The target is a DUF2889 domain-containing protein from an unclassified Candidatus Rokubacteria bacterium, possibly a single domain of it, and the binder is a 116-residue nanobody. All structures and binding effects here are computed, so experiments might show something different.

Target sequence: MEKPFFVRNKEVRIIRLADDRYRLDGEMRDDFHHIRASLTIEYPSMTVLHAEGEMVKGTNPPFCAGATQVLGSLVGERIHRGFTKVAADKVGNRYGCPHLMEVVTDIGRAAFQIHMANLRNRVLETPDLAKLLTQPLEKRKFALAAMPQLADSCWVFNTANDERFERGQ

Starting nanobody: QVQLQESGGGLVQAGGSLRLSCAASGNILSIVLMGWYRQAPGKEREFVAGIFAGAPVTADSVKGRFTISRDNAKNTVYLQMNSLKPEDTAVYYCAALDIIDGKWYWGQGTQVTVSS

Predicted complex (target, then binder):
């Protein structure tokens, strides 16, 4: 079996603390880095209430720990459209770290699953609708209705494919 | 943030028809489901029919007898109820599910009574 030359693992875990409160834990780990970030948010506003991080291992270990201080600047920000730019501006600058920014960005991308999961659970409370969402075409329609910004964002949500997918292709 | 106004309930003999209307107002652009639930005395509220993600869906128990439709210009859904049976007797609630906050919004309900 081939041995990889380099492996980078990235993980986001989402912990529901209460009906209105979630903690999102992001992590990057490879031969040269071990970086963690944790954002606590209010739901449904998606407002960051707390942010912390740890540079467990970095390319320049004695100096890396200071970069996590920028995470506090995320408090008060909302995780919504444009959060990648917020992460770049507030974390990916000369006081932060591009890898820490990447972890924060991964957190932001995963956070949209919180809303989709909650909305889906509301629909699943109705058995007739739950049965409908077992069908792939109906799942796609629901996703587009729930997150209109998905339209034309990728092959699955490319609206030019609506008739193709209705034909089973 | 969504307000729902129902109309069209009443008393009808078995085999008859009624048409329910529900007009939505407020922040209606974010509604993913708009339709009808019903609750008979001593029973749980159950889905009847709705416009879900832009398409009509009808519960199996009323399929073929009830038809859901929407007037987009008026932001109104209609429930055409044909071949009514005494077991259709219930309070019918207009309901909407808002994408933005993930909350159900409900009308006050309208009584439908089907006499034998």
């Amino acid at each position: 079996m081939e041995k990889p030359f380099f492996v980078r693992n990235k993980e986001v875990r989402i912990i529901r603390l209460a009906d209105d409160r979630y903690r999102l834990d992001g992590e990057m780990r490879d031969d040269f880095h071990h970086i963690r970030a944790s954002l606590t948010i209010e739901y449904p506003s998606m407002t960051v209430l707390h942010a912390e991080g740890e540079m467990v291992k970095g390319t320049n270990p004695p100096f890396c720990a200071g970069a996590t201080q920028v995470l506090g600047s995320l408090v008060g920000e909302r995780i919504h459209r444009g959060f990648t730019k917020v992460a770049a501006d507030k974390v990916g600058n000369r006081y932060g770290c591009p890898h820490l920014m990447e972890v924060v960005t991964d957190i932001g991308r995963a956070a949209f699953q919180i809303h989709m999961a909650n909305l889906r659970n509301r629909v699943l409370e109705t058995p007739d609708l739950a049965k409908l969402l077992t069908q792939p075409l109906e799942k796609r329609k629901f996703a587009l209705a729930a997150m209109p910004q998905l339209a034309d964002s990728c092959w699955v949500f490319n609206t030019a494919n609506d008739e193709r997918f209705e034909r089973g292709q | 943030q969504v307000q729902l106004q129902e109309s069209g309930g009443g008393l009808v003999q078995a085999g008859g028809s009624l048409r329910l209307s529900c007009a939505a107002s407020g922040n209606i652009l974010s509604i993913v489901l708009m339709g009808w639930y019903r609750q008979a005395p001593g029973k749980e509220r159950e889905f009847v029919a709705g416009i879900f993600a832009g398409a009509p869906v009808t519960a199996d128990s009323v399929k073929g007898r009830f038809t859901i439709s929407r007037d987009n210009a008026k932001n109104t859904v209609y429930l055409q109820m044909n071949s009514l049976k005494p077991e259709d007797t219930a309070v019918y609630y207009c309901a909407a599910l808002d994408i933005i906050d993930g909350k159900w919004y409900w009308g006050q309900g309208t009584q439908v009574t089907v006499s034998s």

Residues are numbered sequentially along each chain, not by an antibody scheme. The starting design sits against a largely helical surface. In CDR1, V32 touches target F142 and L33 touches target L129. In CDR2, F52 lies against a hydrophobic patch formed by target V123, L129, L132, L133 and F142, flanked by binder A53 and V57. In CDR3, L97 rests on target L119 and R122, while I99, G102 and W104 hydrogen-bond to target H115, R122 and E125, respectively. Framework residues Y37 and F47 cover the area around target T126.

Each trial edits the best design so far, called the baseline, and is compared with it.

## Trial 1: L97V

The L97V variant is predicted to bind far more weakly than the baseline. The original leucine reaches target L119 and R122, whereas the variant cannot be placed on the target with confidence. Valine is shorter and branches nearer the backbone, so it may leave that surface poorly covered.

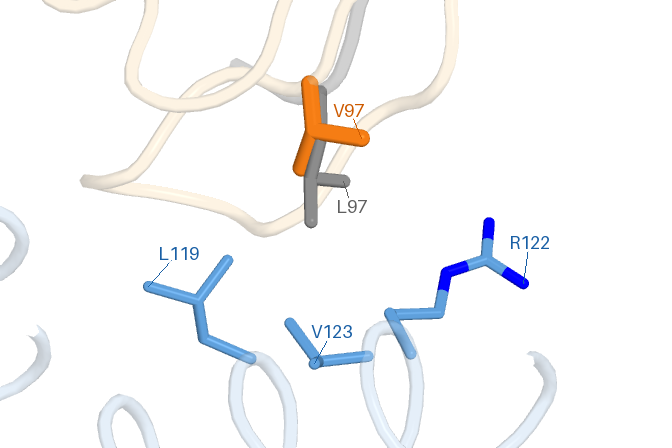
L97V is laid onto the earlier pose near target L119, R122 and V123, with the old side chain gray, the new one orange and target residues blue. Each close-up shows one of several predicted models, with close polar atoms joined by dashes; the text follows the consensus of the predictions, so the two can differ.

## Trial 2: F52L+V57L

Against the baseline, F52L+V57L loses heavily on predicted affinity. Binder F52 covers the hydrophobic patch, and V57 shares target L129 and L132 with it. The variant has no reliable pose, and this trial cannot separate the effects of shrinking one side chain and lengthening its neighbor.

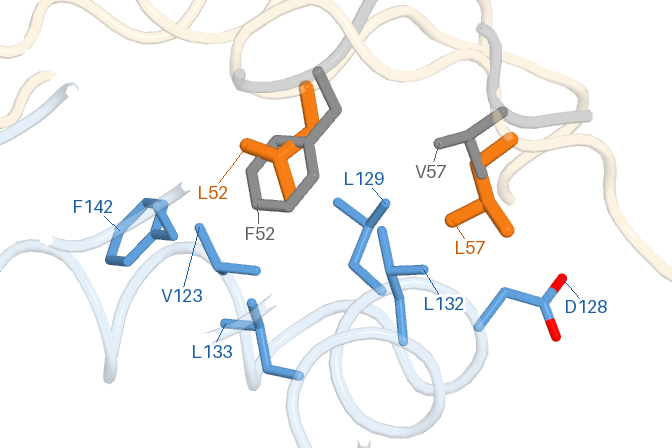
F52L+V57L is shown with target V123, D128, L129, L132, L133 and F142.

## Trial 3: A55T

The computed effect of A55T on binding is about neutral. Alanine makes no consistent contact, while threonine hydrogen-bonds to target E138 and K141. Binder V57, however, loses touch with target L132. That loss, or the cost of displacing water from charged groups, may cancel the new bonds. The edit is not kept.

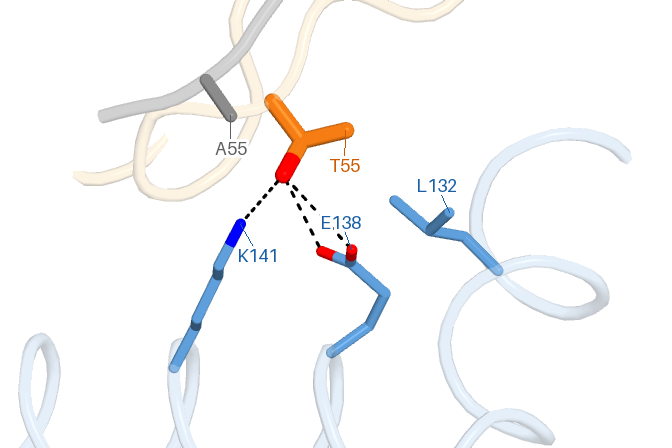
A55T is shown with target L132, E138 and K141.

## Trial 4: L97Y

With L97Y, predicted binding is much weaker. Leucine's contacts with target L119 and R122 give way to an uncertain pose. A rigid ring bearing a hydroxyl may be hard to accommodate where the leucine sits.

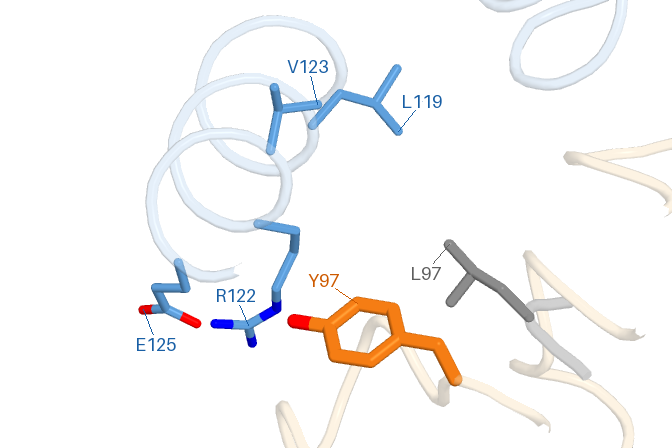
L97Y is shown with target L119, R122, V123 and E125.

## Trial 5: L97F

L97F loses to the baseline by a wide margin in predicted affinity. Again, no dependable pose replaces leucine's fit against target L119 and R122. Phenylalanine lacks the hydroxyl, so polarity alone is unlikely to explain the tyrosine result. Together with valine, the rings suggest that shape matters as well as hydrophobicity.

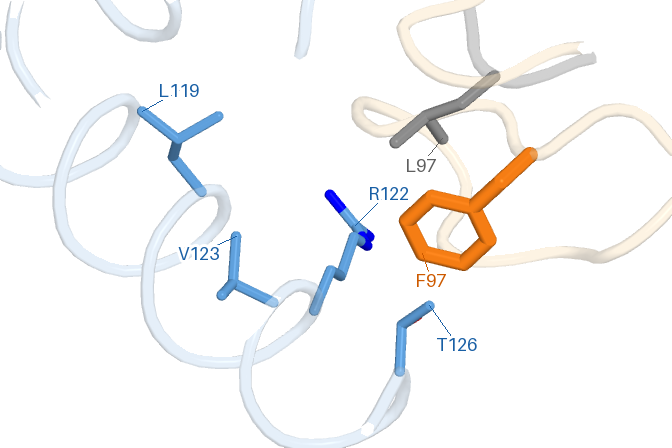
L97F is shown with target L119, R122, V123 and T126.

## Trial 6: V57Y

The modelled effect of V57Y is detrimental. Tyrosine retains valine's contacts with target L129 and L132 and adds a hydrogen bond to target E138. However, binder F52 loses target V123 and L129, and binder V32 loses target F142. The ring seems to gain a peripheral bond at the expense of central packing, and the starting design remains the baseline.

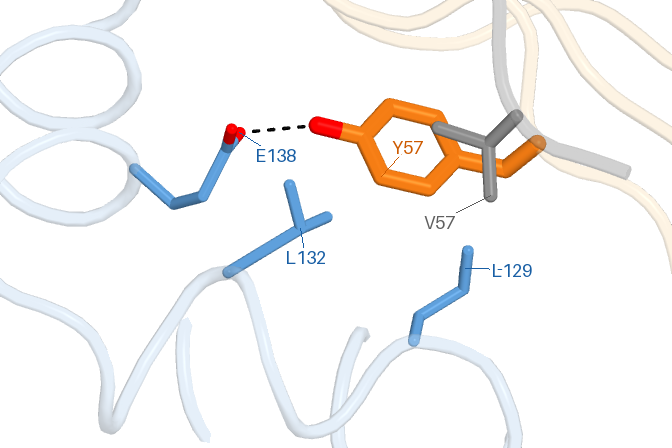
V57Y is shown with target L129, L132 and E138.

## Trial 7: G102A

The G102A variant is predicted to bind more tightly and becomes the baseline. Glycine offers only a backbone hydrogen bond to target R122, whereas alanine nestles against target N118 and L119. That bond drops out and binder L97 loses target L119, but binder W104 gains a bond to the R122 backbone. The methyl group plausibly fills a small space and may also restrain CDR3.

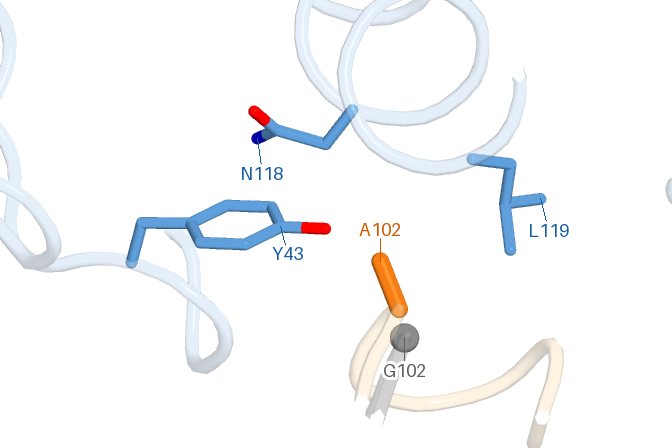
G102A is shown with target Y43, N118 and L119.

## Trial 8: A102W

Against the new baseline, A102W loses on computed affinity. Tryptophan keeps alanine's contacts with target N118 and L119, reaches target Y43 and bonds through its backbone to target R122. Binder W104 meanwhile loses its bond to the R122 backbone. The larger group may shift the loop unfavorably despite touching more of the target.

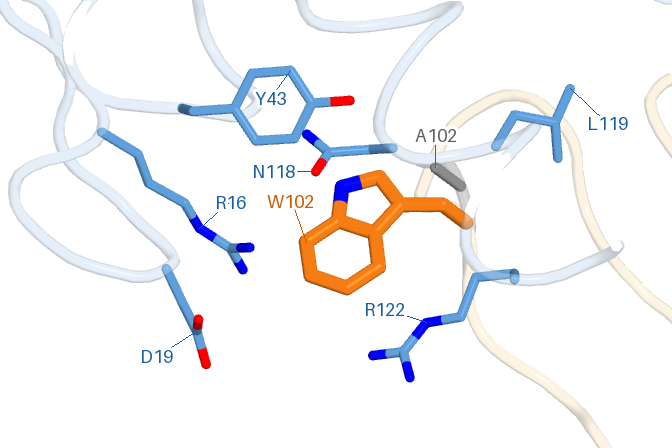
A102W is shown with target R16, D19, Y43, N118, L119 and R122.

## Trial 9: F52L

The predicted effect of F52L is favorable, and it joins G102A in the baseline. Leucine touches the same patch as phenylalanine: target V123, L129, L132, L133 and F142. Binder A55 now reaches target L132, V57 reaches D128 and L97 regains L119, although binder W104 loses its bond to the target R122 backbone. The smaller side chain may let its neighbors settle closer. This casts suspicion on V57L or the pairing in trial 2, though that variant also lacked G102A.

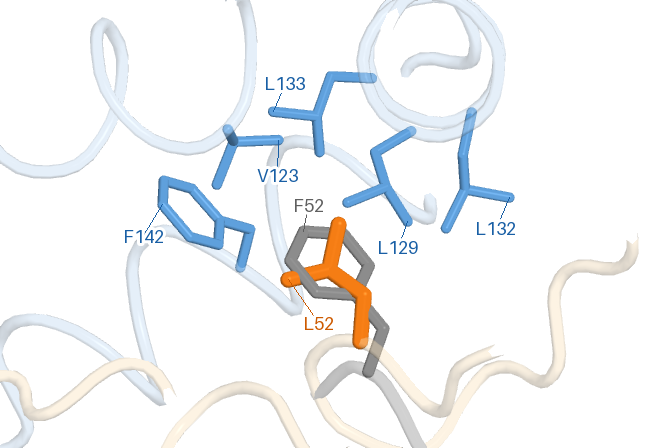
F52L is shown with target V123, L129, L132, L133 and F142.

## Trial 10: A102M

The A102M variant is expected to bind far more weakly. In this baseline, alanine touches target N118 and L119 and has a backbone bond to target R122. Methionine preserves these and adds target H115, but binder V32, A55 and D101 lose target A145, L132 and P44, respectively. Such scattered losses suggest that the longer side chain disturbs how the whole nanobody sits.

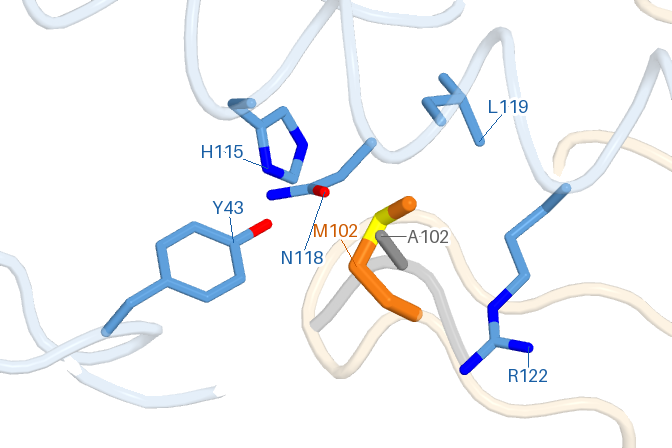
A102M is shown with target Y43, H115, N118, L119 and R122.

## Trial 11: D101I

D101I loses to the baseline on predicted affinity. Both side chains touch P44 in a target loop, so the added hydrophobicity finds no new partner, and binder V32 loses target A145. Aspartate may better suit a partly exposed position, but the contacts do not settle the cause.

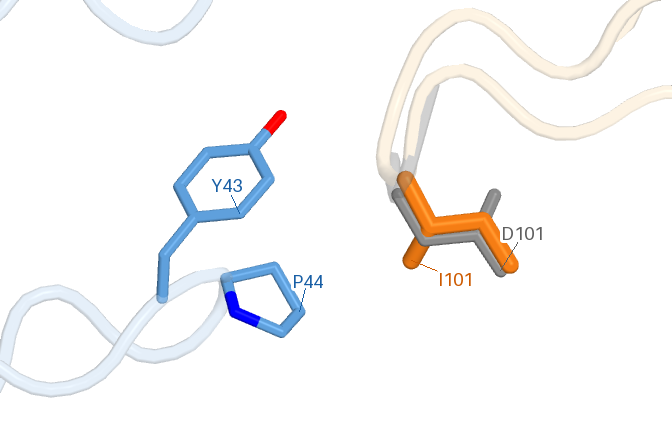
D101I is shown with target Y43 and P44.

## Trial 12: I99L

The effect of I99L on modelled binding is unfavorable. Leucine keeps isoleucine's backbone bond to target H115 and its contacts with target L119 and A146, and it also leans on H115. Binder A55 loses target L132. These small changes do not clearly explain the decline.

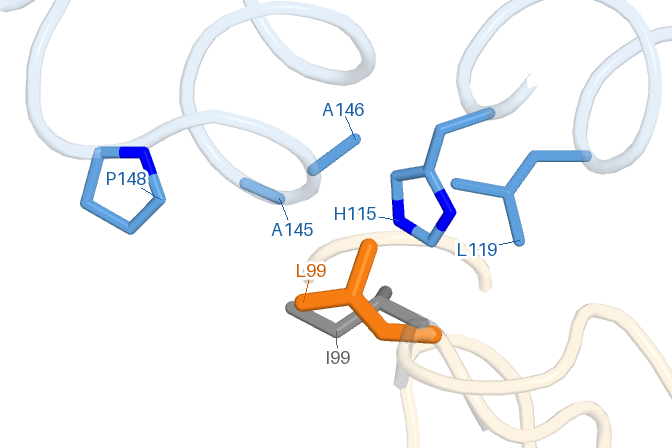
I99L is shown with target H115, L119, A145, A146 and P148.

## Trial 13: I100V

The I100V variant and the baseline are predicted to bind about equally. Either side chain only grazes target P44 and H115, so removing a carbon plausibly matters little, although binder V32 loses target A145. The baseline retains isoleucine.

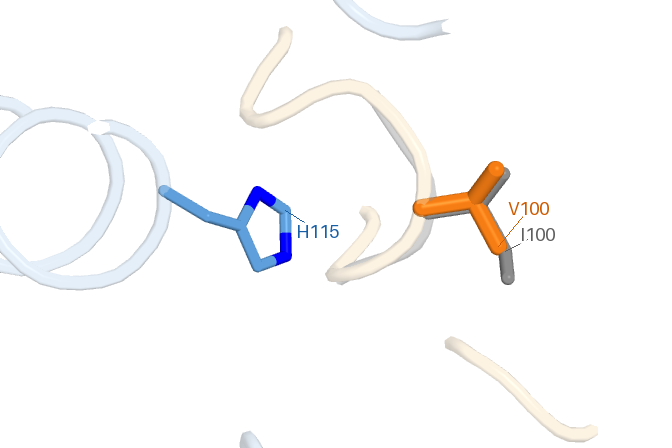
I100V is shown with target H115.

## Trial 14: V32W

Against the baseline, V32W loses on expected affinity. Tryptophan keeps valine's contacts with target F142 and A145 and extends to target V123, while binder W104 regains its bond to the target R122 backbone. Binder L52, however, loses target V123, L129 and L132. The bulky ring appears to crowd it off much of the hydrophobic patch.

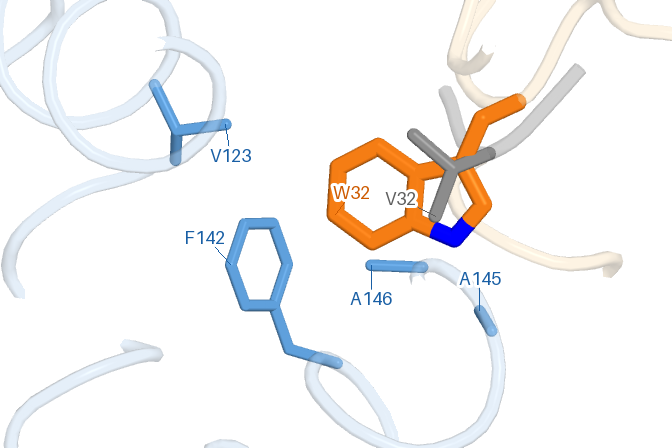
V32W is shown with target V123, F142, A145 and A146.

## Trial 15: L33A+I99N

The computed effect of L33A+I99N is favorable, and both edits enter the baseline. Alanine gives up leucine's contact with target L129. Asparagine loses isoleucine's contact with target L119 but keeps the backbone bond to target H115, adding hydrogen bonds to H115 and the target A146 backbone.

Binder W104 now reaches target L129 and bonds to the R122 backbone, binder V32 reaches target L119, and binder D60 no longer lies near the like charge of target D128. Binder L52 loses target L129, and binder A102 loses its bond to target R122. New polar bonds and repacking could each contribute, and neither edit can be credited alone.

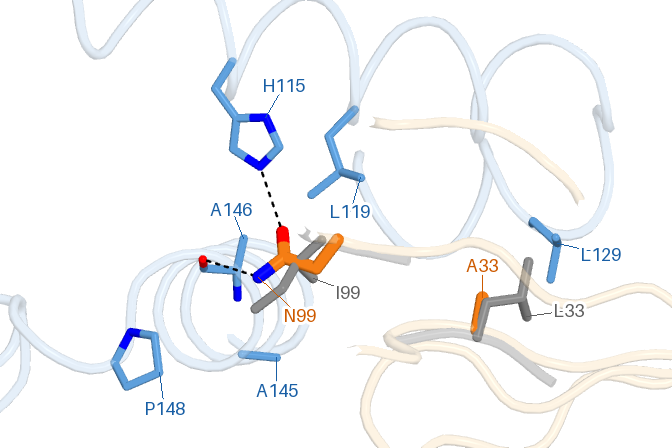
L33A+I99N is shown with target H115, L119, L129, A145, A146 and P148.

## Trial 16: L97H

With L97H, predicted binding falls sharply. Leucine still rests on target L119 and R122 in the baseline, while the variant's position is uncertain. A polar ring probably matches this surface poorly, consistent with the preference for leucine's shape seen earlier.

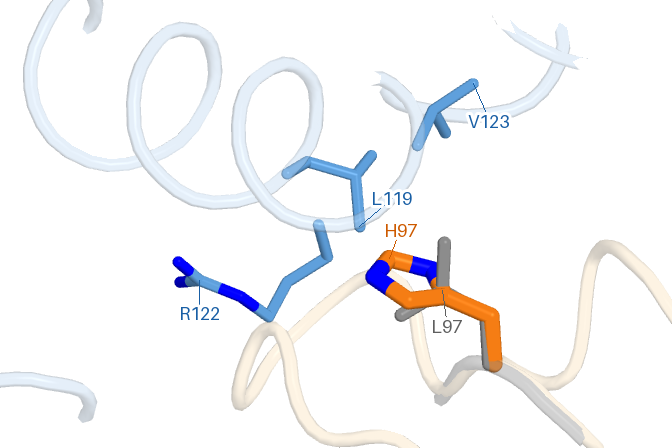
L97H is laid onto the earlier pose near target L119, R122 and V123.

## Trial 17: A102D

A102D loses on predicted affinity and is not kept. Aspartate retains alanine's contacts with target N118 and L119, hydrogen-bonds to target Y43 and H115, and restores the backbone bond to target R122. Binder L52 regains target L129 and binder N99 bonds to the target A145 backbone, while binder D101 loses target P44. The contacts alone do not explain the result. Partly burying a charge may be costly, and every larger replacement for this alanine fares worse.

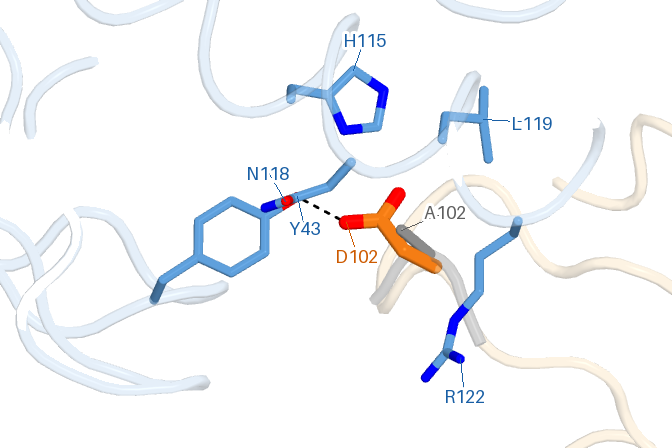
A102D is shown with target Y43, H115, N118, L119 and R122.

## The resulting design

The best design overall carries L33A+F52L+I99N+G102A. It has a confidently modelled interface and is predicted to bind far better than the starting nanobody.

Final sequence: QVQLQESGGGLVQAGGSLRLSCAASGNILSIVAMGWYRQAPGKEREFVAGILAGAPVTADSVKGRFTISRDNAKNTVYLQMNSLKPEDTAVYYCAALDNIDAKWYWGQGTQVTVSS

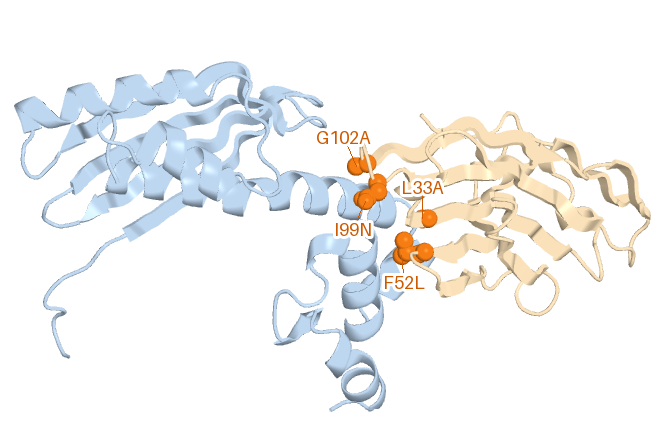
The final complex is shown with the target pale blue, the binder pale orange and the side chains that differ from the start as orange spheres.

## What the target favors

The predictions favor modestly sized side chains fitted closely to the target's helices. Binder position 97 needs leucine against target L119 and R122, with valine and all the rings tried faring far worse. Position 52 does best with leucine on target V123, L132, L133 and F142, flanked by valines at binder positions 32 and 57. Position 102 prefers alanine against target N118 and L119.

Asparagine at binder position 99 supplies hydrogen bonds to target H115 and the A146 backbone, though its predicted benefit is seen only together with alanine at 33. Binder Y37, F47 and W104 hold the stretch from target R122 to L129, but are never varied. Binder positions 55 and 100 tolerate the small changes tried.

The predictions argue against large aromatics at binder positions 32 and 57, anything larger than alanine at 102, leucine at 99 and isoleucine in place of D101. Added contacts or hydrogen bonds are often not enough, especially when neighboring residues lose their hold on the target.